Designing a minibinder against a Magnetococcus UPF0033 protein

The target was the UPF0033 domain-containing protein from Magnetococcus.

Target sequence: MTTQFALDHITPDHSVDASNLLCPMPILKAESAMMEVKRGGVLEVRATDRGITKDLPAWSDVNGHQFLGFKEEGNLFIGLVRKG

Starting binder sequence: PSVESMIKMVLFLVKILAKRGEDHKKGAEMVIDYLKEYLEDFSDEDLKEFYESLKEHAKNMENENEKEALEYIISFLEEYIKKRNQ

Backbone model:
Amino acid sequence: MTTQFALDHITPDHSVDASNLLCPMPILKAESAMMEVKRGGVLEVRATDRGITKDLPAWSDVNGHQFLGFKEEGNLFIGLVRKG
Amino acid sequence: PSVESMIKMVLFLVKILAKRGEDHKKGAEMVIDYLKEYLEDFSDEDLKEFYESLKEHAKNMENENEKEALEYIISFLEEYIKKRNQ
């Protein structure tokens, strides 16, 4: 898992806002948004549901993506995933 | 999306719904709303394959919360297929 400092140097190719949404909406939004990302590109997922910290890595793994890590800004979890 | 990818997505979503202990019926309805965007693109054969595959997975599930969520989605699909065949 990459540290937050290292993650700050990654510019995402696409960002989806799933703040204030409950399970399973953050994952559904990530799935739809990833369709627009090129292979090797980075998707940013912004969520407030703390369950995302487990679900996004699991989702990335089953879909052959590379989970890069989470950044936190207040109550916001910002996950970064590289499309495999 | 392919039938195979949609099966995998539904099964993944059902697992996270069950794991969270949240109202999995409400979560399953969100999954249904997501599926509606894609179901009209399925051929009759693909739709039947999708439905039958999910039924087979539900039959083999040991986790009652996963099974309940999946069966809720399967009931929607059964109704959808009946309407489409009219």
């Amino acid at each position: 898992m990459t540290t937050q400092f290292a993650l700050d140097h990654i510019t995402p190719d696409h960002s989806v806002d799933a703040s204030n949404l409950l399970c399973p909406m953050p994952i559904l939004k990530a799935e739809s948004a990833m369709m627009e990302v090129k292979r090797g590109g980075v998707l940013e997922v912004r969520a407030t549901d703390r369950g995302i910290t487990k679900d996004l890595p699991a989702w990335s793994d089953v879909n052959g993506h590379q989970f890069l890590g989470f950044k936190e800004e207040g109550n916001l979890f910002i996950g970064l995933v590289r499309k495999g | 999306p392919s039938v195979e990818s949609m099966i995998k997505m539904v099964l993944f979503l059902v697992k996270i719904l069950a794991k969270r202990g949240e109202d999995h019926k409400k979560g399953a309805e969100m999954v249904i709303d997501y599926l509606k965007e894609y179901l009209e693109d399925f051929s009759d054969e693909d739709l039947k394959e999708f439905y039958e595959s999910l039924k087979e997975h539900a039959k083999n599930m040991e986790n009652e919360n996963e099974k309940e969520a999946l069966e809720y989605i399967i009931s929607f699909l059964e109704e959808y297929i009946k309407k489409r065949n009219q």

All structures and binding effects here were computed, not measured.

1. Under M9N and Y34F, predicted affinity for the target went up. On the binder's first helix, Met9 had rested against the target's Leu28 and Glu31. Asn9 kept Glu31 and added hydrogen bonds to the target's Trp59 and Asn63. On the second helix, Phe34 retained the tyrosine's contact with target Leu28 and also reached Glu31. The hydrogen bonds offered a plausible explanation, but the edits came together, so neither could take the credit alone. Both entered the reference, the best design so far and the basis for each next variant.

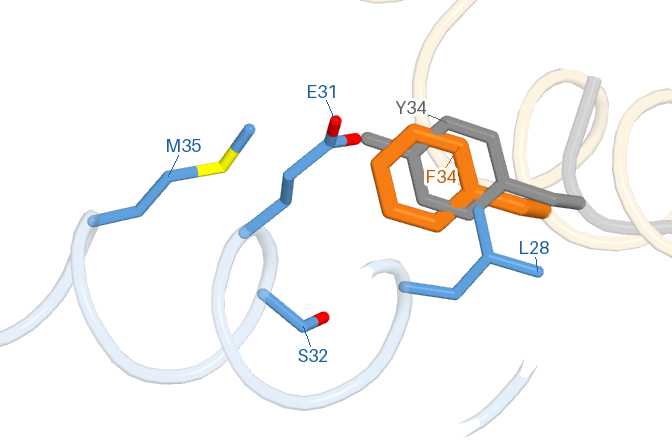
Y34F beside target Leu28, Glu31, Ser32 and Met35, with the old side chain gray, the new one orange and the target's residues blue. Dashes in these pictures mark polar contacts in a single prediction; a bond that most other predictions lack is treated as absent in the text.

2. The L13F variant was predicted to keep about the affinity of the reference. Leu13, on the binder's first helix, lay against the target's Ile27 and Leu28. The larger ring held both and extended to Glu31, but the added contact brought no clear benefit, and leucine stayed.

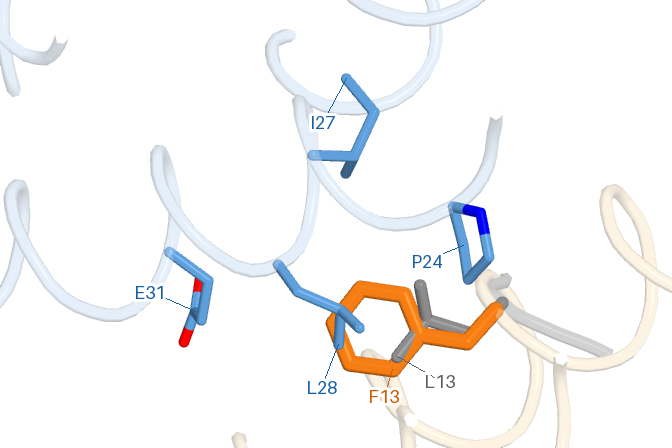
L13F beside target Pro24, Ile27, Leu28 and Glu31.

3. Once L13M and F34R were in the sequence, predicted affinity was far lower. Both original residues had touched the target's Leu28, and the new binder could not be placed reliably, so there were no contacts to compare. A charged arginine may have been a poor substitute for a ring beside that leucine, though its effect could not be separated from the methionine's. Neither edit was kept.

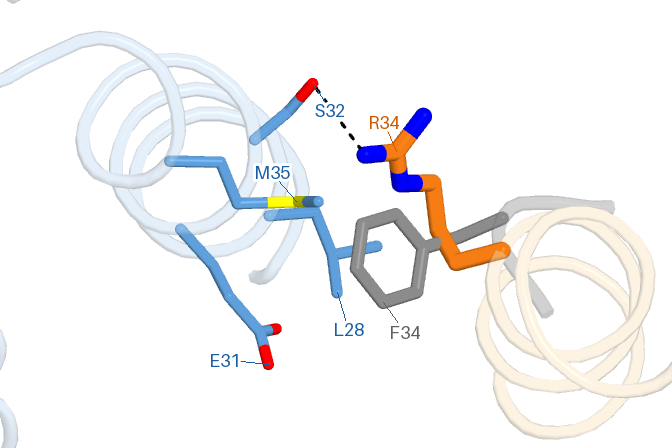
F34R beside target Leu28, Glu31, Ser32 and Met35.

4. With M30D, modelled binding improved greatly. Asp30, on the binder's second helix, met the same target residues as the methionine had, Pro24 and Met25, in a loop. Elsewhere, binder Phe12 gained contact with target Val62, and binder Arg20 settled against target Asp55. An acidic side chain may have suited this spot better and let the first helix sit more snugly, although the local contacts did not show why. This became the reference.

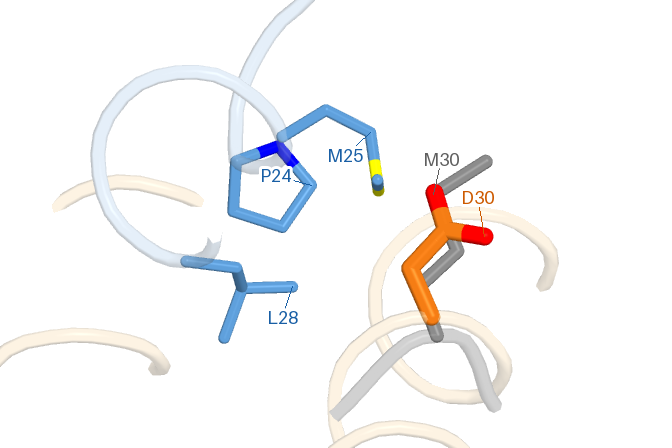
M30D beside target Pro24, Met25 and Leu28.

5. Under I74V, computed affinity held about steady. This position on the binder's fourth helix had no lasting contact with the target in either form, and trimming a methyl group there apparently mattered little. The reference kept isoleucine.

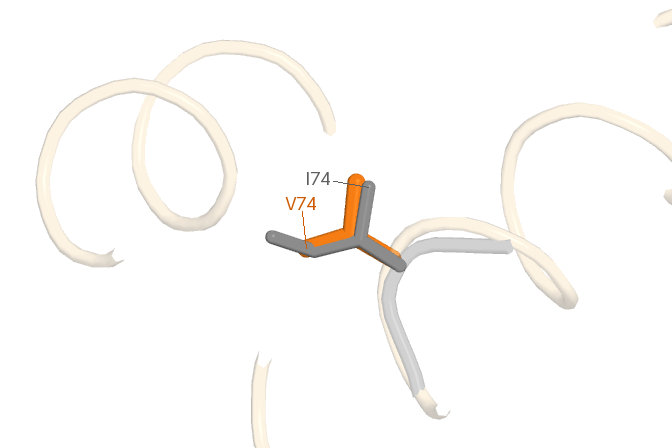
I74V, with no target residue close enough to be drawn.

6. The D30E variant was expected to bind about as well as the reference. Glutamate stayed against the target's Met25 but let go of Pro24. That suggested that the shared negative charge, or polarity, mattered more than the exact length of the side chain. Aspartate stayed.

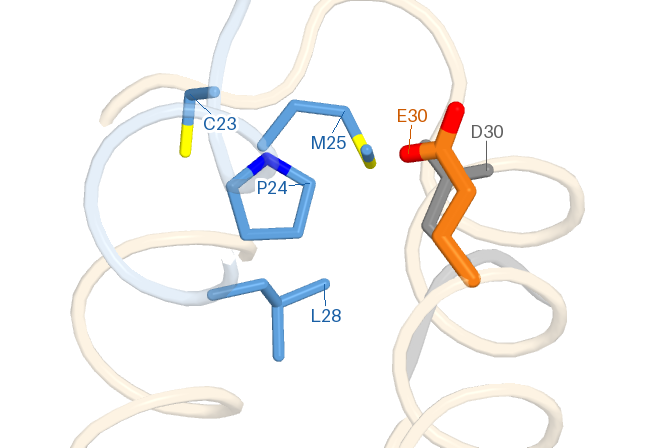
D30E beside target Cys23, Pro24, Met25 and Leu28.

7. Once E68K was in place, predicted affinity was much lower. Neither residue at this position on the binder's fourth helix made steady contact with the target, yet binder Arg20 lost both its packing and its salt bridge with target Asp55. Reversing the charge may have acted indirectly, through the binder's shape or electrostatics, since no direct contact explained it. The edit was dropped.

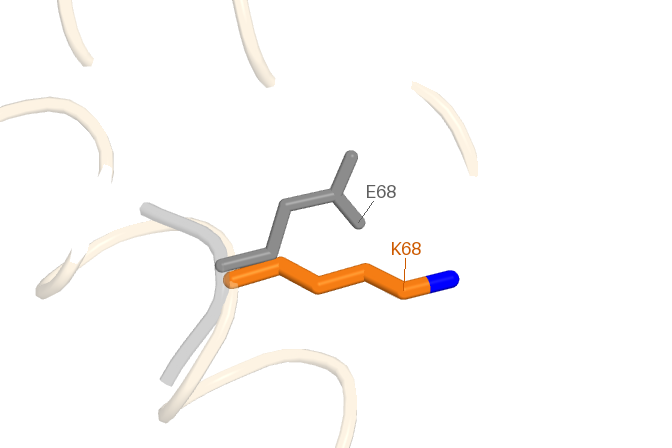
E68K, with no target residue near enough to appear.

8. As for N9M with D30M, modelled binding suffered badly. These edits restored the starting methionines. Binder Met9 still touched target Glu31 but lacked the hydrogen bond to Asn63, while binder Met30 met target Pro24 and Met25 just as aspartate had. The binder's Arg20 gained a salt bridge to target Asp49 and stopped packing against Asp55. The result fitted a preference for polar residues here without apportioning the loss, and the reference stood.

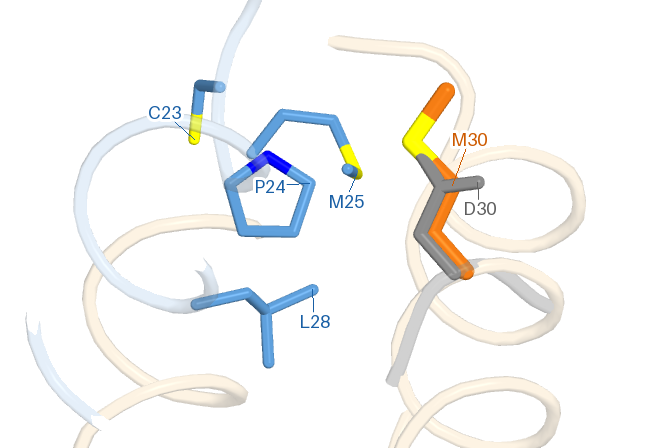
D30M beside target Cys23, Pro24, Met25 and Leu28.

9. Under L13F, now in a binder carrying Asp30, predicted affinity went down sharply. The ring again added target Glu31 to Ile27 and Leu28, and binder Val31 reached target Leu28. This time, however, binder Arg20 lost its packing and salt bridge with target Asp55. Perhaps this reference had less room for a bulky ring: an edit tolerated in one background was costly in another. It was not kept.

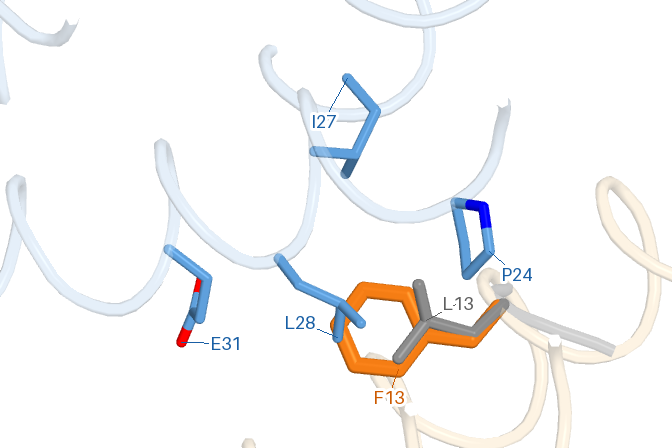
L13F with target Pro24, Ile27, Leu28 and Glu31.

10. The I16P variant was predicted to lose a great deal of affinity. Ile16, on the binder's first helix, had nestled among the target's Cys23, Pro24, Ile27 and Asp55, and proline kept only Cys23 and Asp55. Binder Leu13 and Val31 picked up target Pro24, but binder Phe12 and Arg20 lost packing against target Val62 and Asp55, respectively. Proline lacks the backbone hydrogen that a helix relies on, so it probably distorted the helix as well as removing hydrophobic surface. Isoleucine stayed.

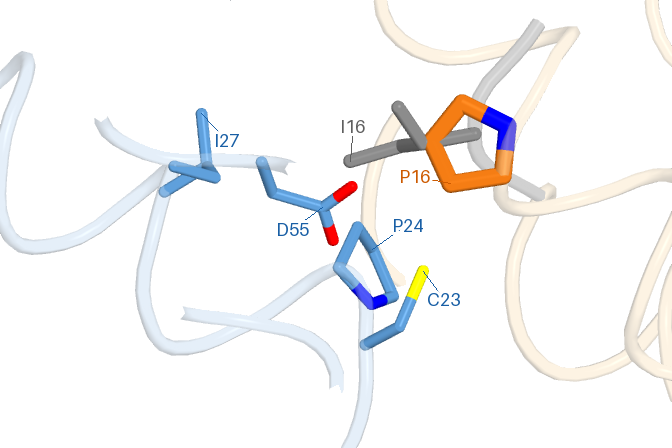
I16P beside target Cys23, Pro24, Ile27 and Asp55.

11. Once H57S was in the sequence, computed affinity was essentially unchanged. Neither histidine nor serine engaged the target steadily from this site on the binder's third helix, and the edit was not carried forward.

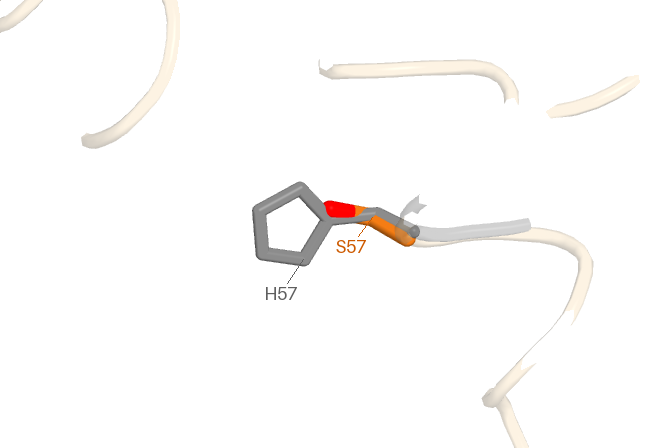
H57S, with no target residue close enough to be shown.

12. On the matter of L13I with L17N, predicted binding was largely unaffected. Binder Ile13 kept the target's Ile27 and Leu28 and added Pro24 and Glu31. A turn further along the helix, binder Leu17 had leaned on target Pro24, whereas asparagine only grazed it and Cys23. Binder Phe34 gained target Ser32, while binder Arg20 and Asp30 lost packing against target Asp55 and Pro24, respectively. Gains and losses may have cancelled, and the reference stood.

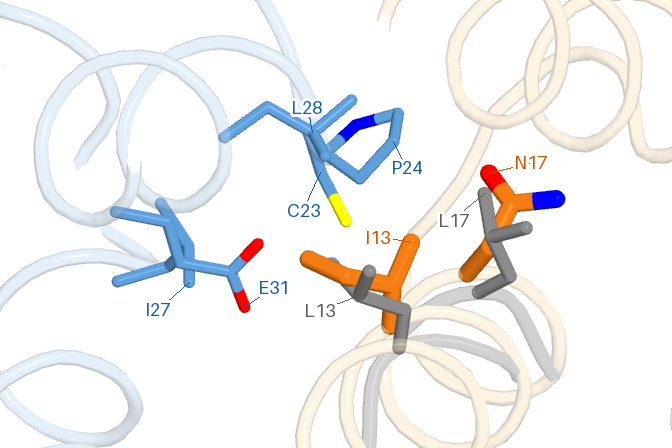
L13I and L17N beside target Cys23, Pro24, Ile27, Leu28 and Glu31.

13. Under L17A, modelled affinity fell steeply. Alanine scarcely reached the target's Pro24, where leucine had rested. Binder Arg20 gave up its packing and salt bridge with target Asp55 and hydrogen-bonded to the backbone of target Cys23, while binder Lys19 paired with Asp55 instead. Since the previous variant had tolerated a weak contact at this position, the rearrangement seemed a likelier cause than the lost packing alone. Leucine stayed.

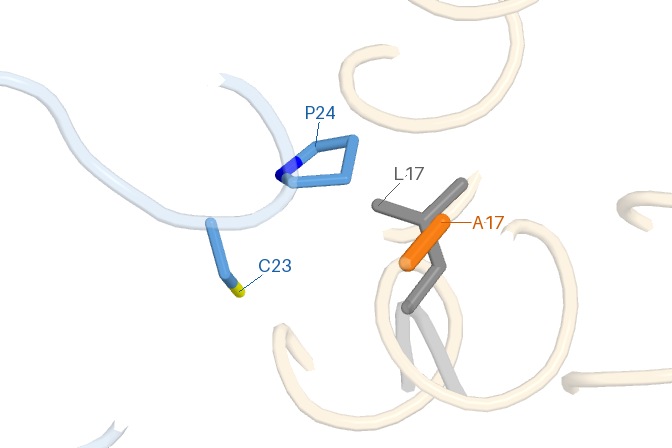
L17A beside target Cys23 and Pro24.

14. The L13A variant was expected to bind far more weakly. Where leucine had covered the target's Ile27 and Leu28, alanine merely brushed Pro24 and Leu28. Binder Leu17 gained target Cys23, but binder Arg20 no longer lay against target Asp55. A methyl group was probably too short to span the gap to the target's helix, and the edit was discarded.

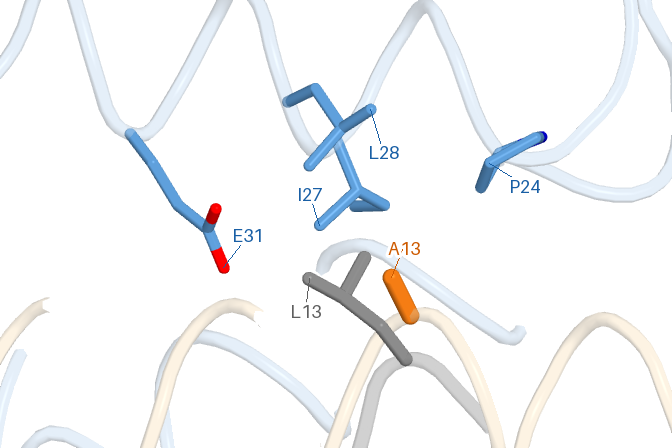
L13A beside target Pro24, Ile27, Leu28 and Glu31.

15. Once Y38K was in place, predicted affinity was lower. From the binder's second helix, lysine still touched the target's Met35, but a flexible, charged chain may have covered it less well than an aromatic ring. Binder Phe12 also lost target Val62, and binder Arg20 its packing against target Asp55. Tyrosine stayed.

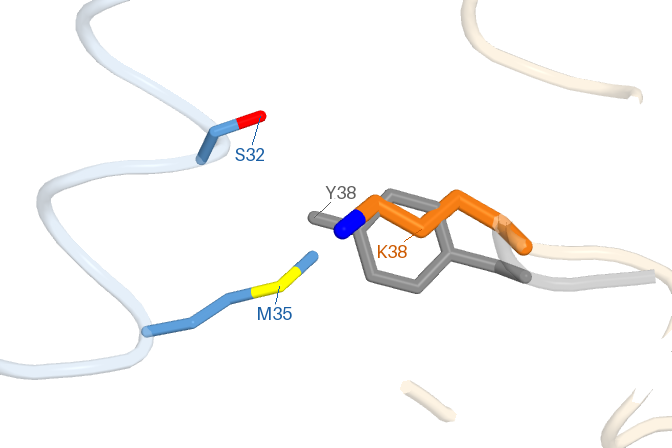
Y38K beside target Ser32 and Met35.

16. With N9I, computed binding suffered. Isoleucine preserved the contact with the target's Glu31, but its hydrocarbon side chain could not replace the hydrogen bond to target Asn63. No other contact changed, which pointed to that bond as the asparagine's likely contribution. The edit was dropped.

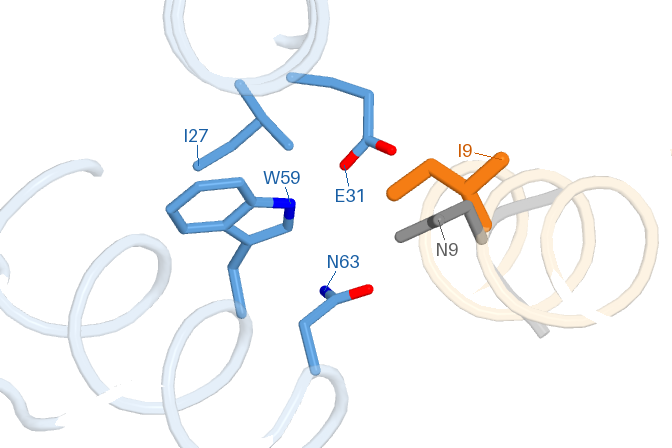
N9I beside target Ile27, Glu31, Trp59 and Asn63.

17. Under N9M alone, predicted affinity went down a long way. Methionine likewise kept target Glu31 and lost the bond to Asn63. In addition, binder Pro1 left target Met35, and binder Arg20 traded its packing and salt bridge with target Asp55 for a hydrogen bond to the target's Cys23 backbone. Undoing just this part of the first variant showed that asparagine mattered in its own right, and it stayed.

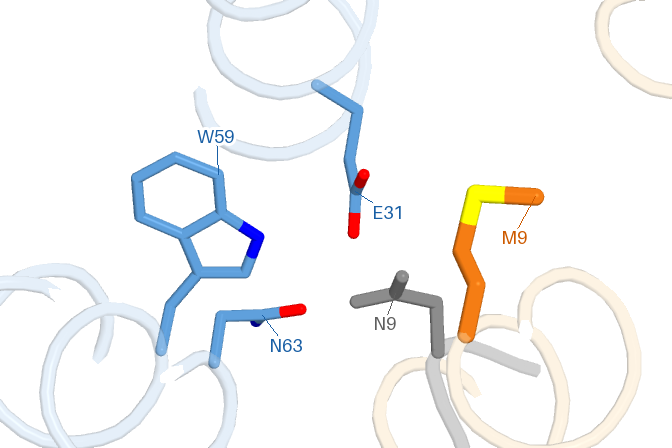
N9M beside target Glu31, Trp59 and Asn63.

18. The L13E variant was predicted to gain affinity. Glutamate kept the leucine's contact with target Leu28, lost Ile27 and put a negative charge near the target's Glu31, which would ordinarily be unfavorable. Meanwhile, binder Val31 gained target Leu28, and binder Phe34 gained target Ser32. A closer fit of the second helix may have outweighed the repulsion, but the glutamate's own contacts did not explain the gain. This became the reference.

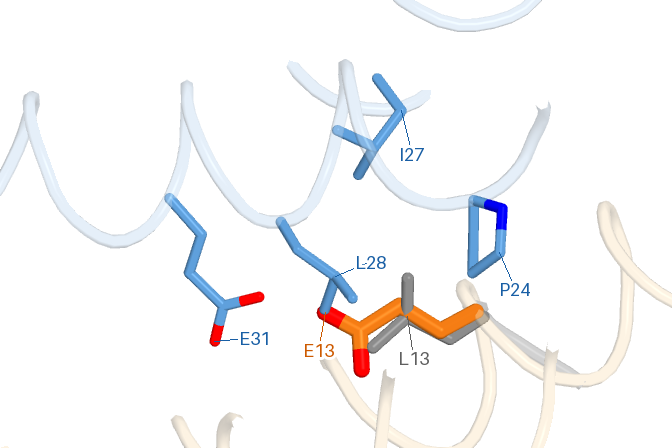
L13E beside target Pro24, Ile27, Leu28 and Glu31.

19. Once S5R and L17A were in the sequence, modelled affinity was far lower. On the binder's first helix, Ser5 had only skimmed target Asn63, while arginine lay against it and hydrogen-bonded to its backbone. Binder Ala17 rested on target Pro24, which leucine had touched only lightly in this reference. Yet binder Arg20 lost its packing against target Gly51 and Asp55, along with its salt bridge, and bonded to the target's Cys23 backbone as binder Lys19 took over Asp55. The same switch had followed L17A alone, casting suspicion on alanine, though S5R was never tried separately. Neither edit was kept.

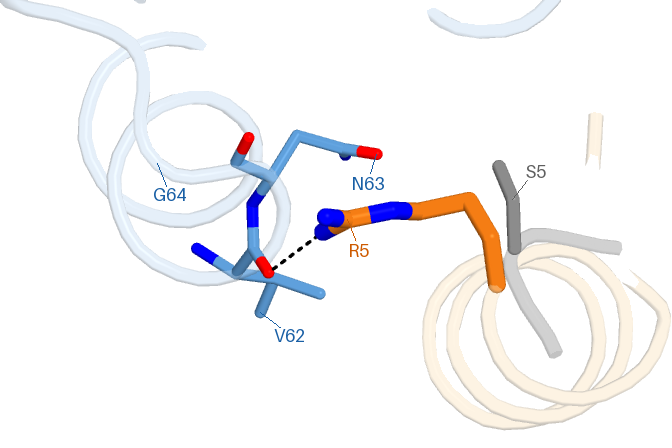
S5R beside target Val62, Asn63 and Gly64.

The best design overall was variant 18, carrying M9N, L13E, M30D and Y34F. It was predicted to bind far better than the start, and its interface was modelled with confidence.

Final binder sequence: PSVESMIKNVLFEVKILAKRGEDHKKGAEDVIDFLKEYLEDFSDEDLKEFYESLKEHAKNMENENEKEALEYIISFLEEYIKKRNQ

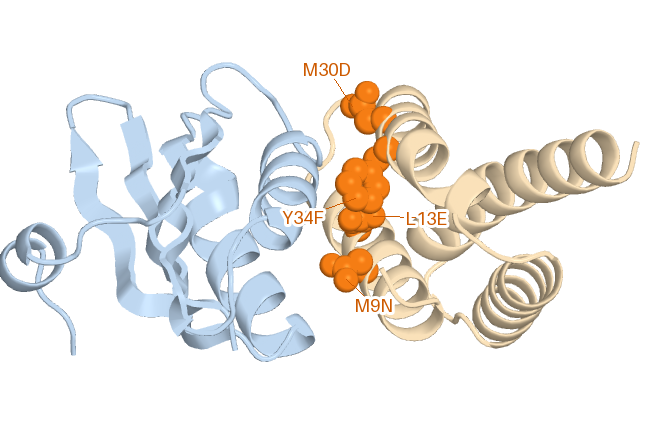
The whole final complex, with the target pale blue, the binder pale orange and the side chains that differ from the start as orange spheres.

What did this target want from a binder? On the binder's first helix, the predictions favored Asn9, a polar side chain able to hydrogen-bond to target Asn63 and Trp59. The binder's Phe12 and Ile16 supplied hydrophobic packing around target Ile27, and binder Arg20 formed a salt bridge with target Asp55. Phe12 and Arg20 were never edited, so their roles were inferred from contacts. Position 13 did best with a medium-sized side chain reaching target Leu28, glutamate above all.

On the binder's second helix, the predictions favored an acidic residue at 30, beside target Met25, and aromatic rings at 34 and 38, over target Leu28 and Met35, although position 34 was never edited alone.

They disfavored hydrophobic replacements at binder position 9, alanine at 13 or 17, phenylalanine at 13 once Asp30 was present, proline at 16, and lysine at 38 or 68. Added contacts were no guarantee of a gain, and every variant seen to lose the salt bridge from binder Arg20 to target Asp55 was predicted to bind far worse, even when the edit lay outside the interface.